Target, the bacterial medium/long-chain acyl-CoA thioesterase YigI: MSLTDDFKWVMNAPFLKLLGLEAVGVESGKVVSRLTVREDHHQQNGYVHAGVVGTMADHTAGAASATVMAEGFMPLTIEFKVNLLRPAVGRALVCEAKVLKAGKAVTVAESEVFAEDDNGEHKLVAKATVTLAVVPRR

Starting nanobody: QVQLQESGGGLVQAGGSLRLSCAVSGIIGGLYVVYWYRQAPGKQRELVAIITVWGNTEYADSAKGRFTISRDNTKNTVYLQMDNLKPEDTAVYYCNAYYFLKRYWGQGTQVTVSS

Predicted structure:
Amino acid sequence: MSLTDDFKWVMNAPFLKLLGLEAVGVESGKVVSRLTVREDHHQQNGYVHAGVVGTMADHTAGAASATVMAEGFMPLTIEFKVNLLRPAVGRALVCEAKVLKAGKAVTVAESEVFAEDDNGEHKLVAKATVTLAVVPRR
Amino acid sequence: QVQLQESGGGLVQAGGSLRLSCAVSGIIGGLYVVYWYRQAPGKQRELVAIITVWGNTEYADSAKGRFTISRDNTKNTVYLQMDNLKPEDTAVYYCNAYYFLKRYWGQGTQVTVSS
Repeated sequence: MSLTDDFKWVMNAPFLKLLGLEAVGVESGKVVSRLTVREDHHQQNGYVHAGVVGTMADHTAGAASATVMAEGFMPLTIEFKVNLLRPAVGRALVCEAKVLKAGKAVTVAESEVFAEDDNGEHKLVAKATVTLAVVPRR
Repeated sequence: QVQLQESGGGLVQAGGSLRLSCAVSGIIGGLYVVYWYRQAPGKQRELVAIITVWGNTEYADSAKGRFTISRDNTKNTVYLQMDNLKPEDTAVYYCNAYYFLKRYWGQGTQVTVSS
């Protein structure tokens, strides 16, 4: 199995390099991503900033959506809602995104974000629903 | 099937070097993170080094400056170069691949550093 050009393009965004967000699994309609927590990801109380969590949830959903879109189309986020369920504390964050509905014009996906501790154990810290437009890639 | 196979362990004199290898099979596209752990007799397993999908590295304090983790995606192999070895580095070394919400473990390779 090889990665599609559309998936690779979605995961090559400069902002993901800034955050250190990497794909660690892909299949049709499902993507797993991971980032190593750095000091500059933290908010003022030492938790990972909600912006980092939100970006992770949104982008991973976009990557999952790209795996079910026709060639030459890309996802653009219309909206997403993130519920922050626990303080994000750990050596890494991991996000699993799944497509819930792949419509002709709109895709709906769900993301779950977990914190990974030093033993590799995961604890759910956030859940998001993401609505994405299906648009031609130029 | 995802499988990990470590190699390169053995007996070495203090101050010497070893290169451990972790061959990863059953994962396409290089989208896995590899952790090296070690466990000495009577001690808990401890993290040694991590290399991510894009090649970013992290090291435990005990490994910094002496160990180098690297990867060759054309061979699906991750290496741990261990230099200036000390008797306290004696342990079974395990590689662990994280892929798609699962962790896969190798069988371990013994490293013994004599005085």

The site lay across the target's β-strands, where a nonpolar patch around V24, V32 and V94 was flanked by E22, R34, R91 and E116. The binder's CDR2 faced target E22 and R91, while its CDR3 ran along the target strand carrying V24. Numbering is sequential along each chain, not by an antibody scheme. All structures and binding changes here were computed, and none was measured.

## Design 1

V53->H/W54->Y/R103->D sharply reduced predicted binding, leaving no reliable pose. Binder V53 and W54 in CDR2 had hydrogen-bonded to target E22 through the backbone, and binder R103 in CDR3 had formed a salt bridge with target E116. Reversing that charge may have introduced repulsion, but its effect was not isolated.

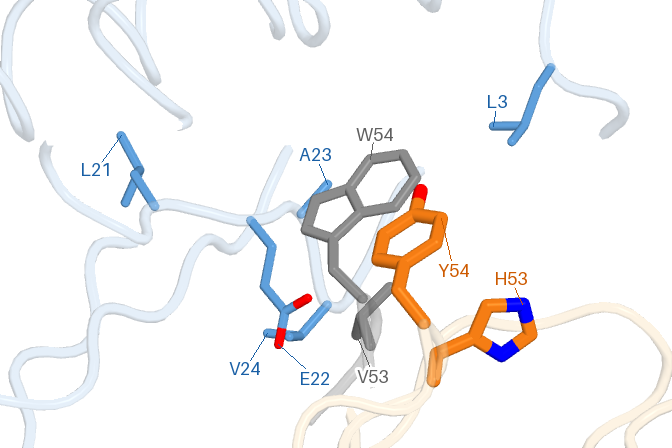
V53->H/W54->Y near target E22, A23 and V24, with old side chains gray, new ones orange and target residues blue. Dashes in these pictures mark polar contacts in a single prediction; the discussion ignores those that don't recur across predictions.

## Design 2

I28->T/Y35->F/T52->V came out far behind in the prediction and could not be placed confidently. Binder I28 had made no consistent contact. The other substitutions each removed a hydroxyl, plausibly costing the hydrogen bonds from binder Y35 (CDR1) to target R34 and E116, and from binder T52 (CDR2) to target E22.

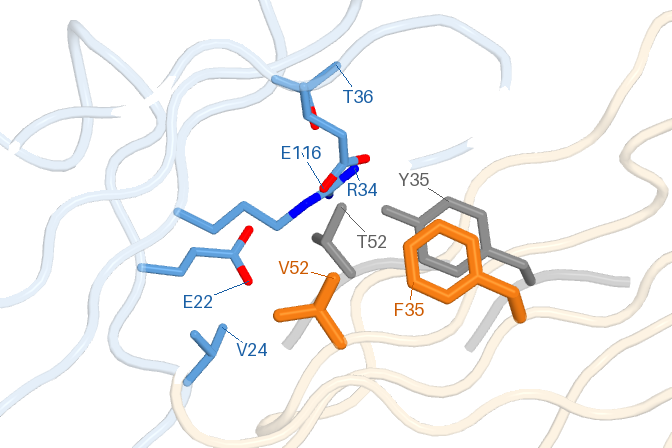
Y35->F/T52->V near target E22, R34 and E116.

## Design 3

Predicted binding was reduced by N56->F in CDR2. The asparagine had only grazed target E22, and the ring did little more, brushing target G20 and E22. Binder E58 meanwhile stopped packing against target T36, suggesting that the bulk disturbed its neighbors.

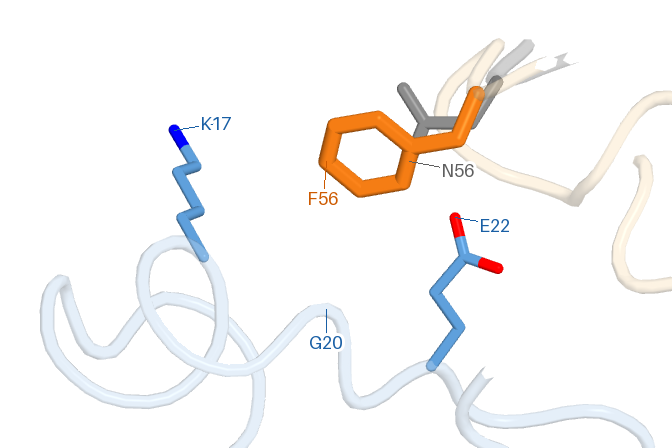
N56->F near target K17, G20 and E22.

## Design 4

V53->P/Y99->H greatly improved predicted binding and became the baseline. Binder position 53 traded its contacts with target E22 for proline packing on target V24, while position 99 in CDR3 lost its contact with target G25. Binder framework residues Y37 and R45 gained hydrogen bonds to N119, in a target loop. Proline may have stiffened CDR2 favorably, though neither substitution was tested alone.

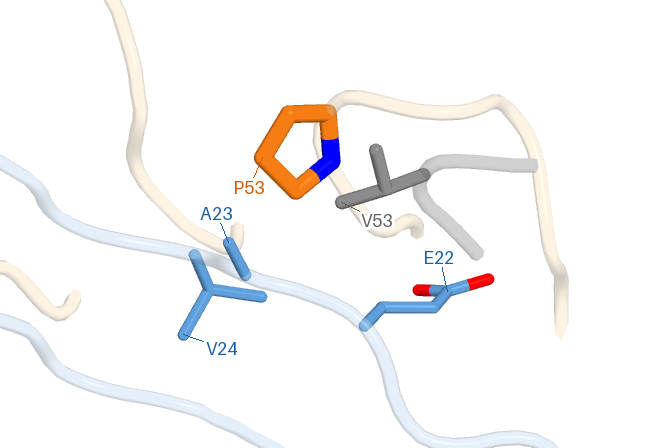
V53->P near target E22, A23 and V24.

## Design 5

K102->D in CDR3 came out ahead in the prediction and was carried forward. Neither side chain touched the target consistently, so the effect appeared indirect. Binder Y37 and Y98 gained hydrogen bonds to the backbone of target G120, and binder R103 to that of target N119, while binder R45 and L47 released that asparagine.

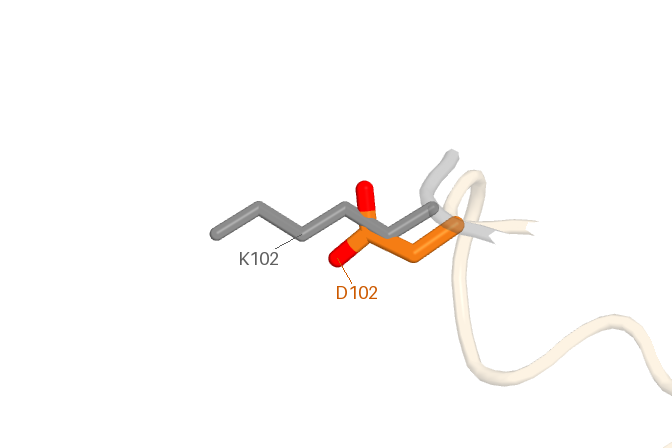
K102->D, with no target residue close enough to draw.

## Design 6

With W54->G/N56->I, predicted binding was essentially unchanged, and the baseline stayed. Binder W54 had packed on target E22 and hydrogen-bonded to target A23, whereas glycine bonded to E22 through its backbone. Binder position 56 exchanged its contacts with target E22 for packing on target T36. The tryptophan thus seemed dispensable in this combination.

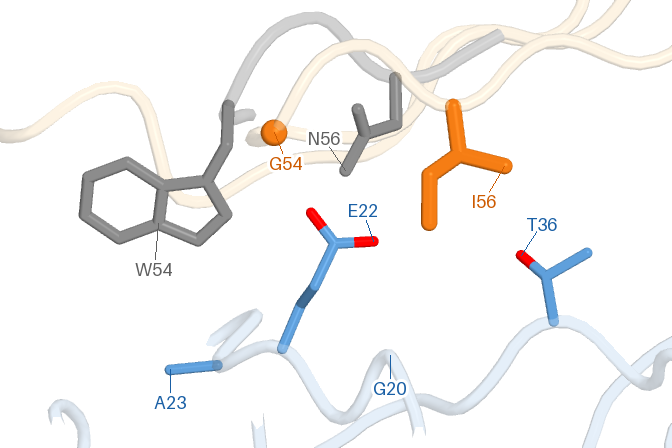
W54->G/N56->I near target E22, A23 and T36.

## Design 7

L31->F/W54->Y/L101->E reduced predicted binding. In CDR1, binder F31 covered more of the target's A23–V26 stretch than leucine had, while binder Y54 lost the bond to target A23. In CDR3, binder L101 had packed on target E96 and F114. Glutamate there put like charges side by side, a plausible contributor to the loss.

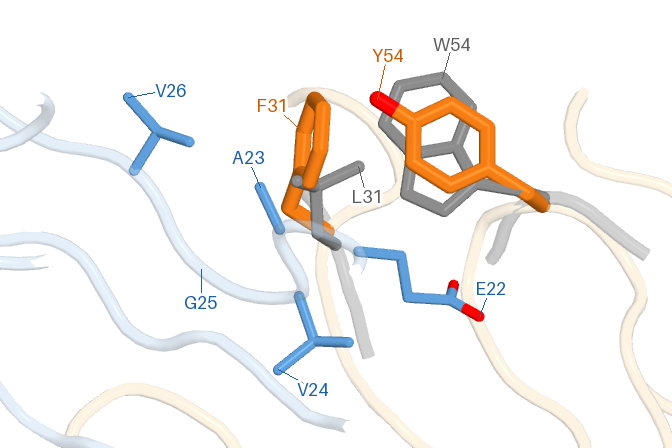
L31->F/W54->Y along target E22 to V26.

## Design 8

The prediction put V33->L/Y35->D behind the baseline. Binder position 33 moved from target V24 to R34, and binder D35 lost tyrosine's hydrogen bond and packing with target E116. A short acid was probably a poor partner for that glutamate. The pose also shifted, detaching binder Y37 from the target's N119–G120 loop.

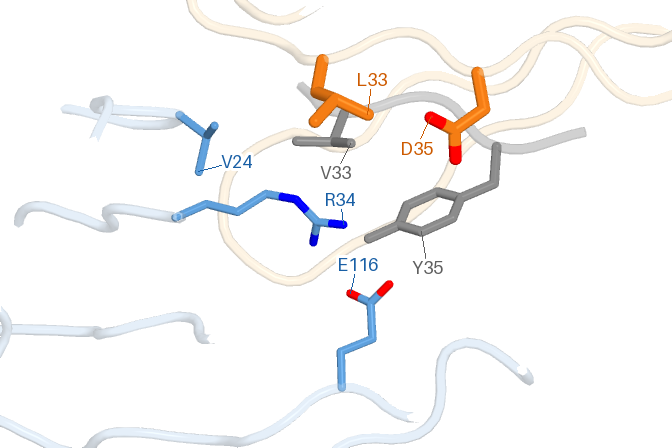
V33->L/Y35->D near target V24, R34 and E116.

## Design 9

E58->P alone caused a large drop in predicted binding. This CDR2 glutamate had formed salt bridges with target R34 and R91 and a hydrogen bond with target T36. Proline kept none of these, suggesting that the basic patch needed an acid, although it may also have distorted the backbone.

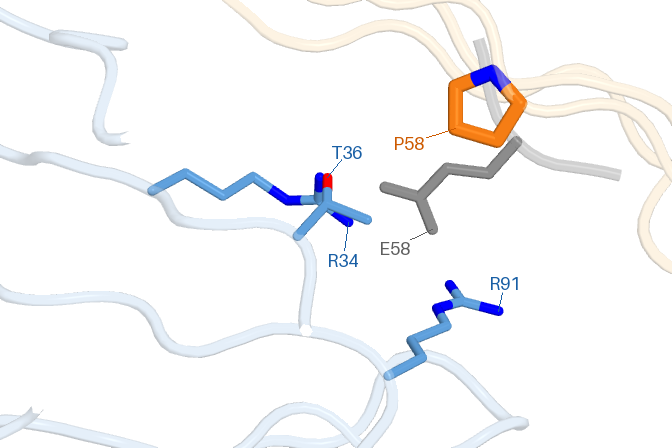
E58->P near target R34, T36 and R91.

## Design 10

L31->K/Y32->R/Y35->F fell far behind in the prediction, with no dependable pose. Binder L31 had packed on target V24 and G25, and binder Y32 had grazed that valine. The substitutions brought charges to this nonpolar patch and again removed the hydroxyl facing target E116. Either could have contributed.

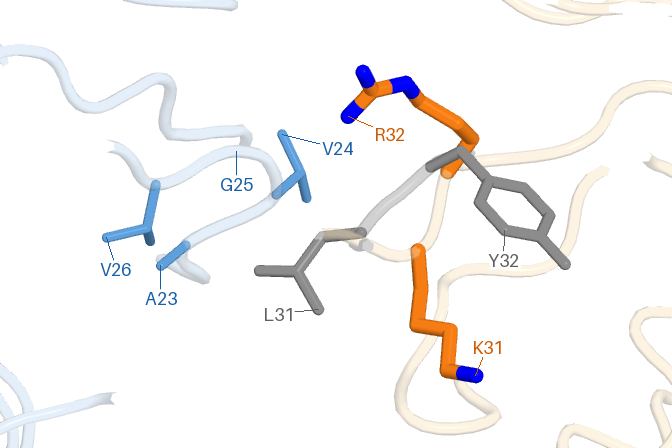
L31->K/Y32->R laid onto the earlier design's pose, near target A23 to V26.

## Design 11

Predicted binding declined with F100->M/R103->K, both in CDR3. Methionine touched the same target residues as phenylalanine (G25, V26, E27, K30 and V32), though perhaps less snugly. Lysine kept arginine's salt bridge to target E121 but bonded to the backbone of target G120 instead of N119. Binder Y37 and Y98 lost their own bonds to that glycine.

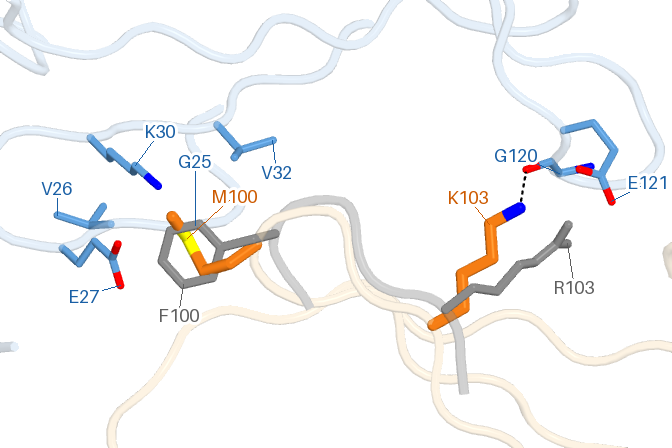
F100->M/R103->K near target G25 to E27, K30, V32, G120 and E121.

## Design 12

Y35->H/L101->F/R103->H strongly reduced predicted binding. Binder F101 preserved leucine's packing on target E96 and F114, but both histidines made only glancing contact. Being shorter and mostly neutral, they apparently could not replace tyrosine's bond to target E116 or arginine's salt bridge to target E121.

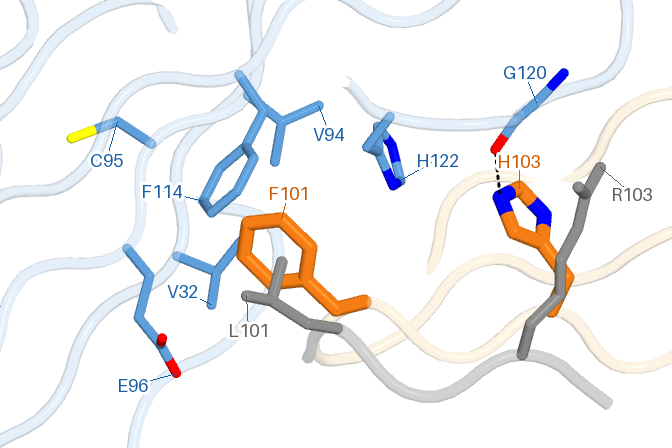
L101->F/R103->H near target E96, F114, G120 and H122.

## Design 13

L31->R/R103->K came out behind in the prediction. Binder R31 left target V24 and G25 for target L3. Binder K103 retained the salt bridge to target E121 but lost arginine's contacts with target N119 and G120, hinting that charge was only part of arginine's role.

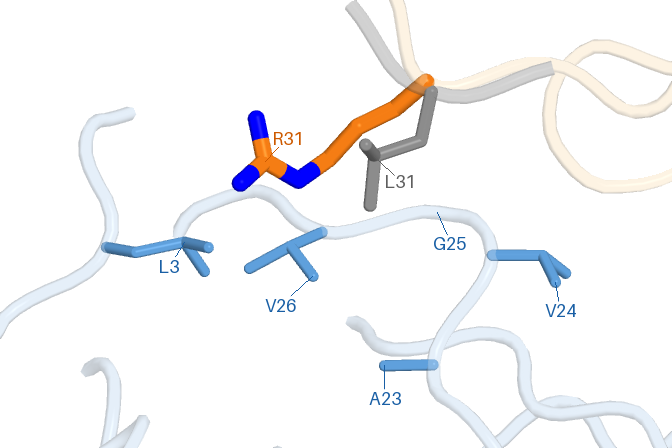
L31->R near target L3, V24 and G25.

## Design 14

L31->M left predicted binding about level and was not carried forward. Methionine kept leucine's packing on target V24 and G25 and added target A23. Another flexible, nonpolar side chain seemed to serve equally well.

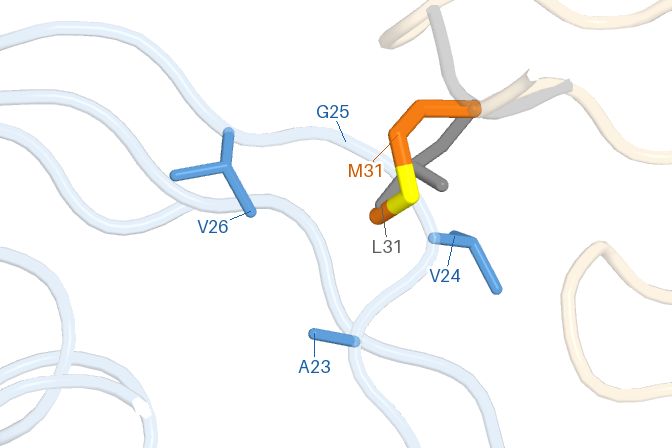
L31->M near target A23 to V26.

## Design 15

Predicted binding fell steeply with L31->V/T52->H/W54->Y. The shorter binder V31 lost target V24, and binder Y54 made only faint contact in place of tryptophan's hold on target E22 and A23. Binder H52 still bonded to target E22 and also reached target V24 and R34, so the contacts did not fully explain so large a loss.

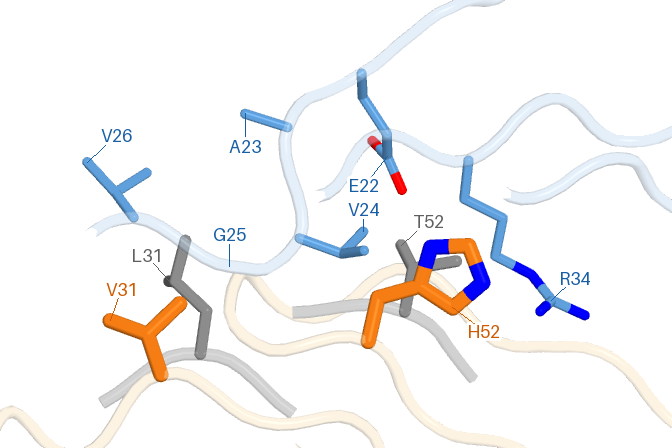
L31->V/T52->H near target E22, V24, G25 and R34.

## Design 16

L31->P/W54->V/L101->V trailed the baseline in the prediction. Binder P31 packed on target A23 and V24 but lost G25, and binder V54 stayed against target E22. Binder V101, shorter than leucine, no longer reached target F114. That lost packing may have mattered, as may the loss of hydrogen bonds to target G120.

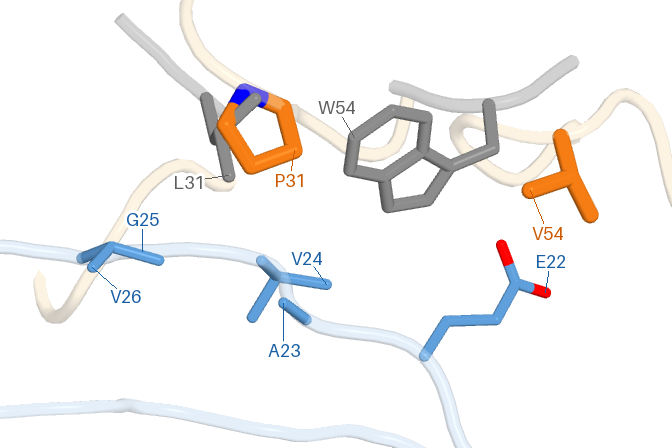
L31->P/W54->V along target E22 to V26.

## Design 17

For Y35->K/R103->L, predicted binding was heavily reduced. Binder K35 replaced tyrosine's hydrogen bond and packing on target E116 with a salt bridge, while binder L103 lost all of arginine's contacts with the target's N119–E121 segment. The new charge pair evidently did not offset the losses.

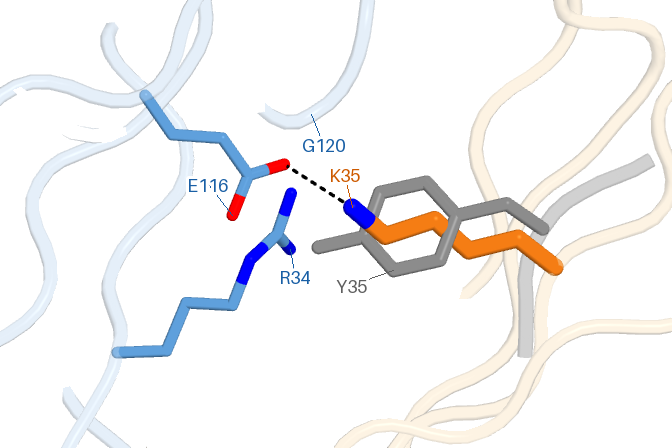
Y35->K near target R34, E116 and G120.

## Design 18

W54->G/E58->D/Y98->L improved predicted binding and became the baseline. Binder G54 again bonded to target E22 through the backbone. Binder D58 kept the salt bridge to target R91 but gave up target R34, which binder V33 and Y35 now contacted. In CDR3, binder L98 lost tyrosine's bond to target G120 but still packed on target H122. Smaller side chains may have let the surfaces settle together, though no single substitution could be credited.

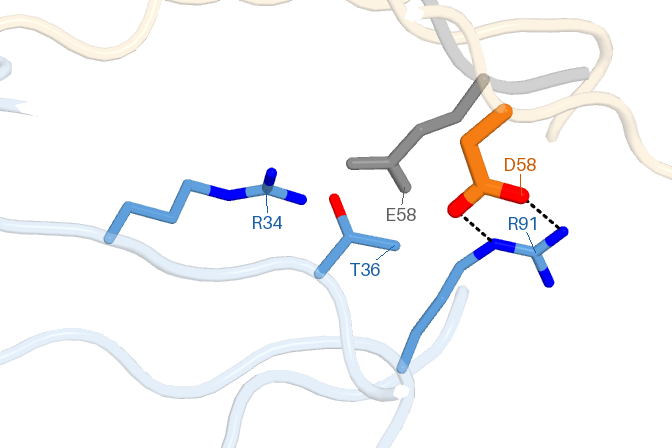
E58->D near target R34, T36 and R91.

## Final design and what the predictions favored

Design 18 was the best overall, carrying V53->P/W54->G/E58->D/Y98->L/Y99->H/K102->D. It had a confidently modelled interface and was far ahead of the start in predicted binding.

Final sequence: QVQLQESGGGLVQAGGSLRLSCAVSGIIGGLYVVYWYRQAPGKQRELVAIITPGGNTDYADSAKGRFTISRDNTKNTVYLQMDNLKPEDTAVYYCNALHFLDRYWGQGTQVTVSS

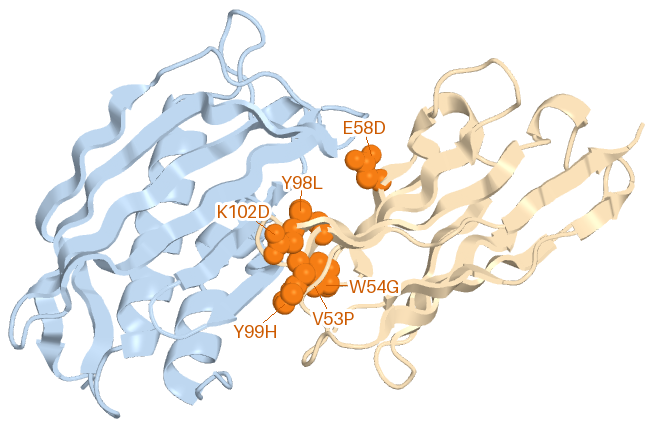
The final complex, with the target pale blue, the binder pale orange and side chains that differ from the start as orange spheres.

The predictions favored nonpolar cover of the target's strands: leucine or methionine at binder position 31 and proline at 53 over target V24, binder F100 along target G25–E27 and V32, and binder L101 against target F114.

Around that patch, they favored matched polar partners. These were an acid at binder position 58 for target R91, binder T52 for target E22, binder Y35 for target R34 and E116, and binder Y37 and R103 for the target's N119–G120 loop, with the arginine also pairing with a nearby glutamate. Aspartate was preferred to lysine at binder position 102, despite making no steady contact.

Every design that replaced binder Y35 or R103 fell behind, though always alongside other substitutions. The predictions also argued against charge at binder position 31, an acid at 101 beside target E96, phenylalanine at 56 and proline at 58.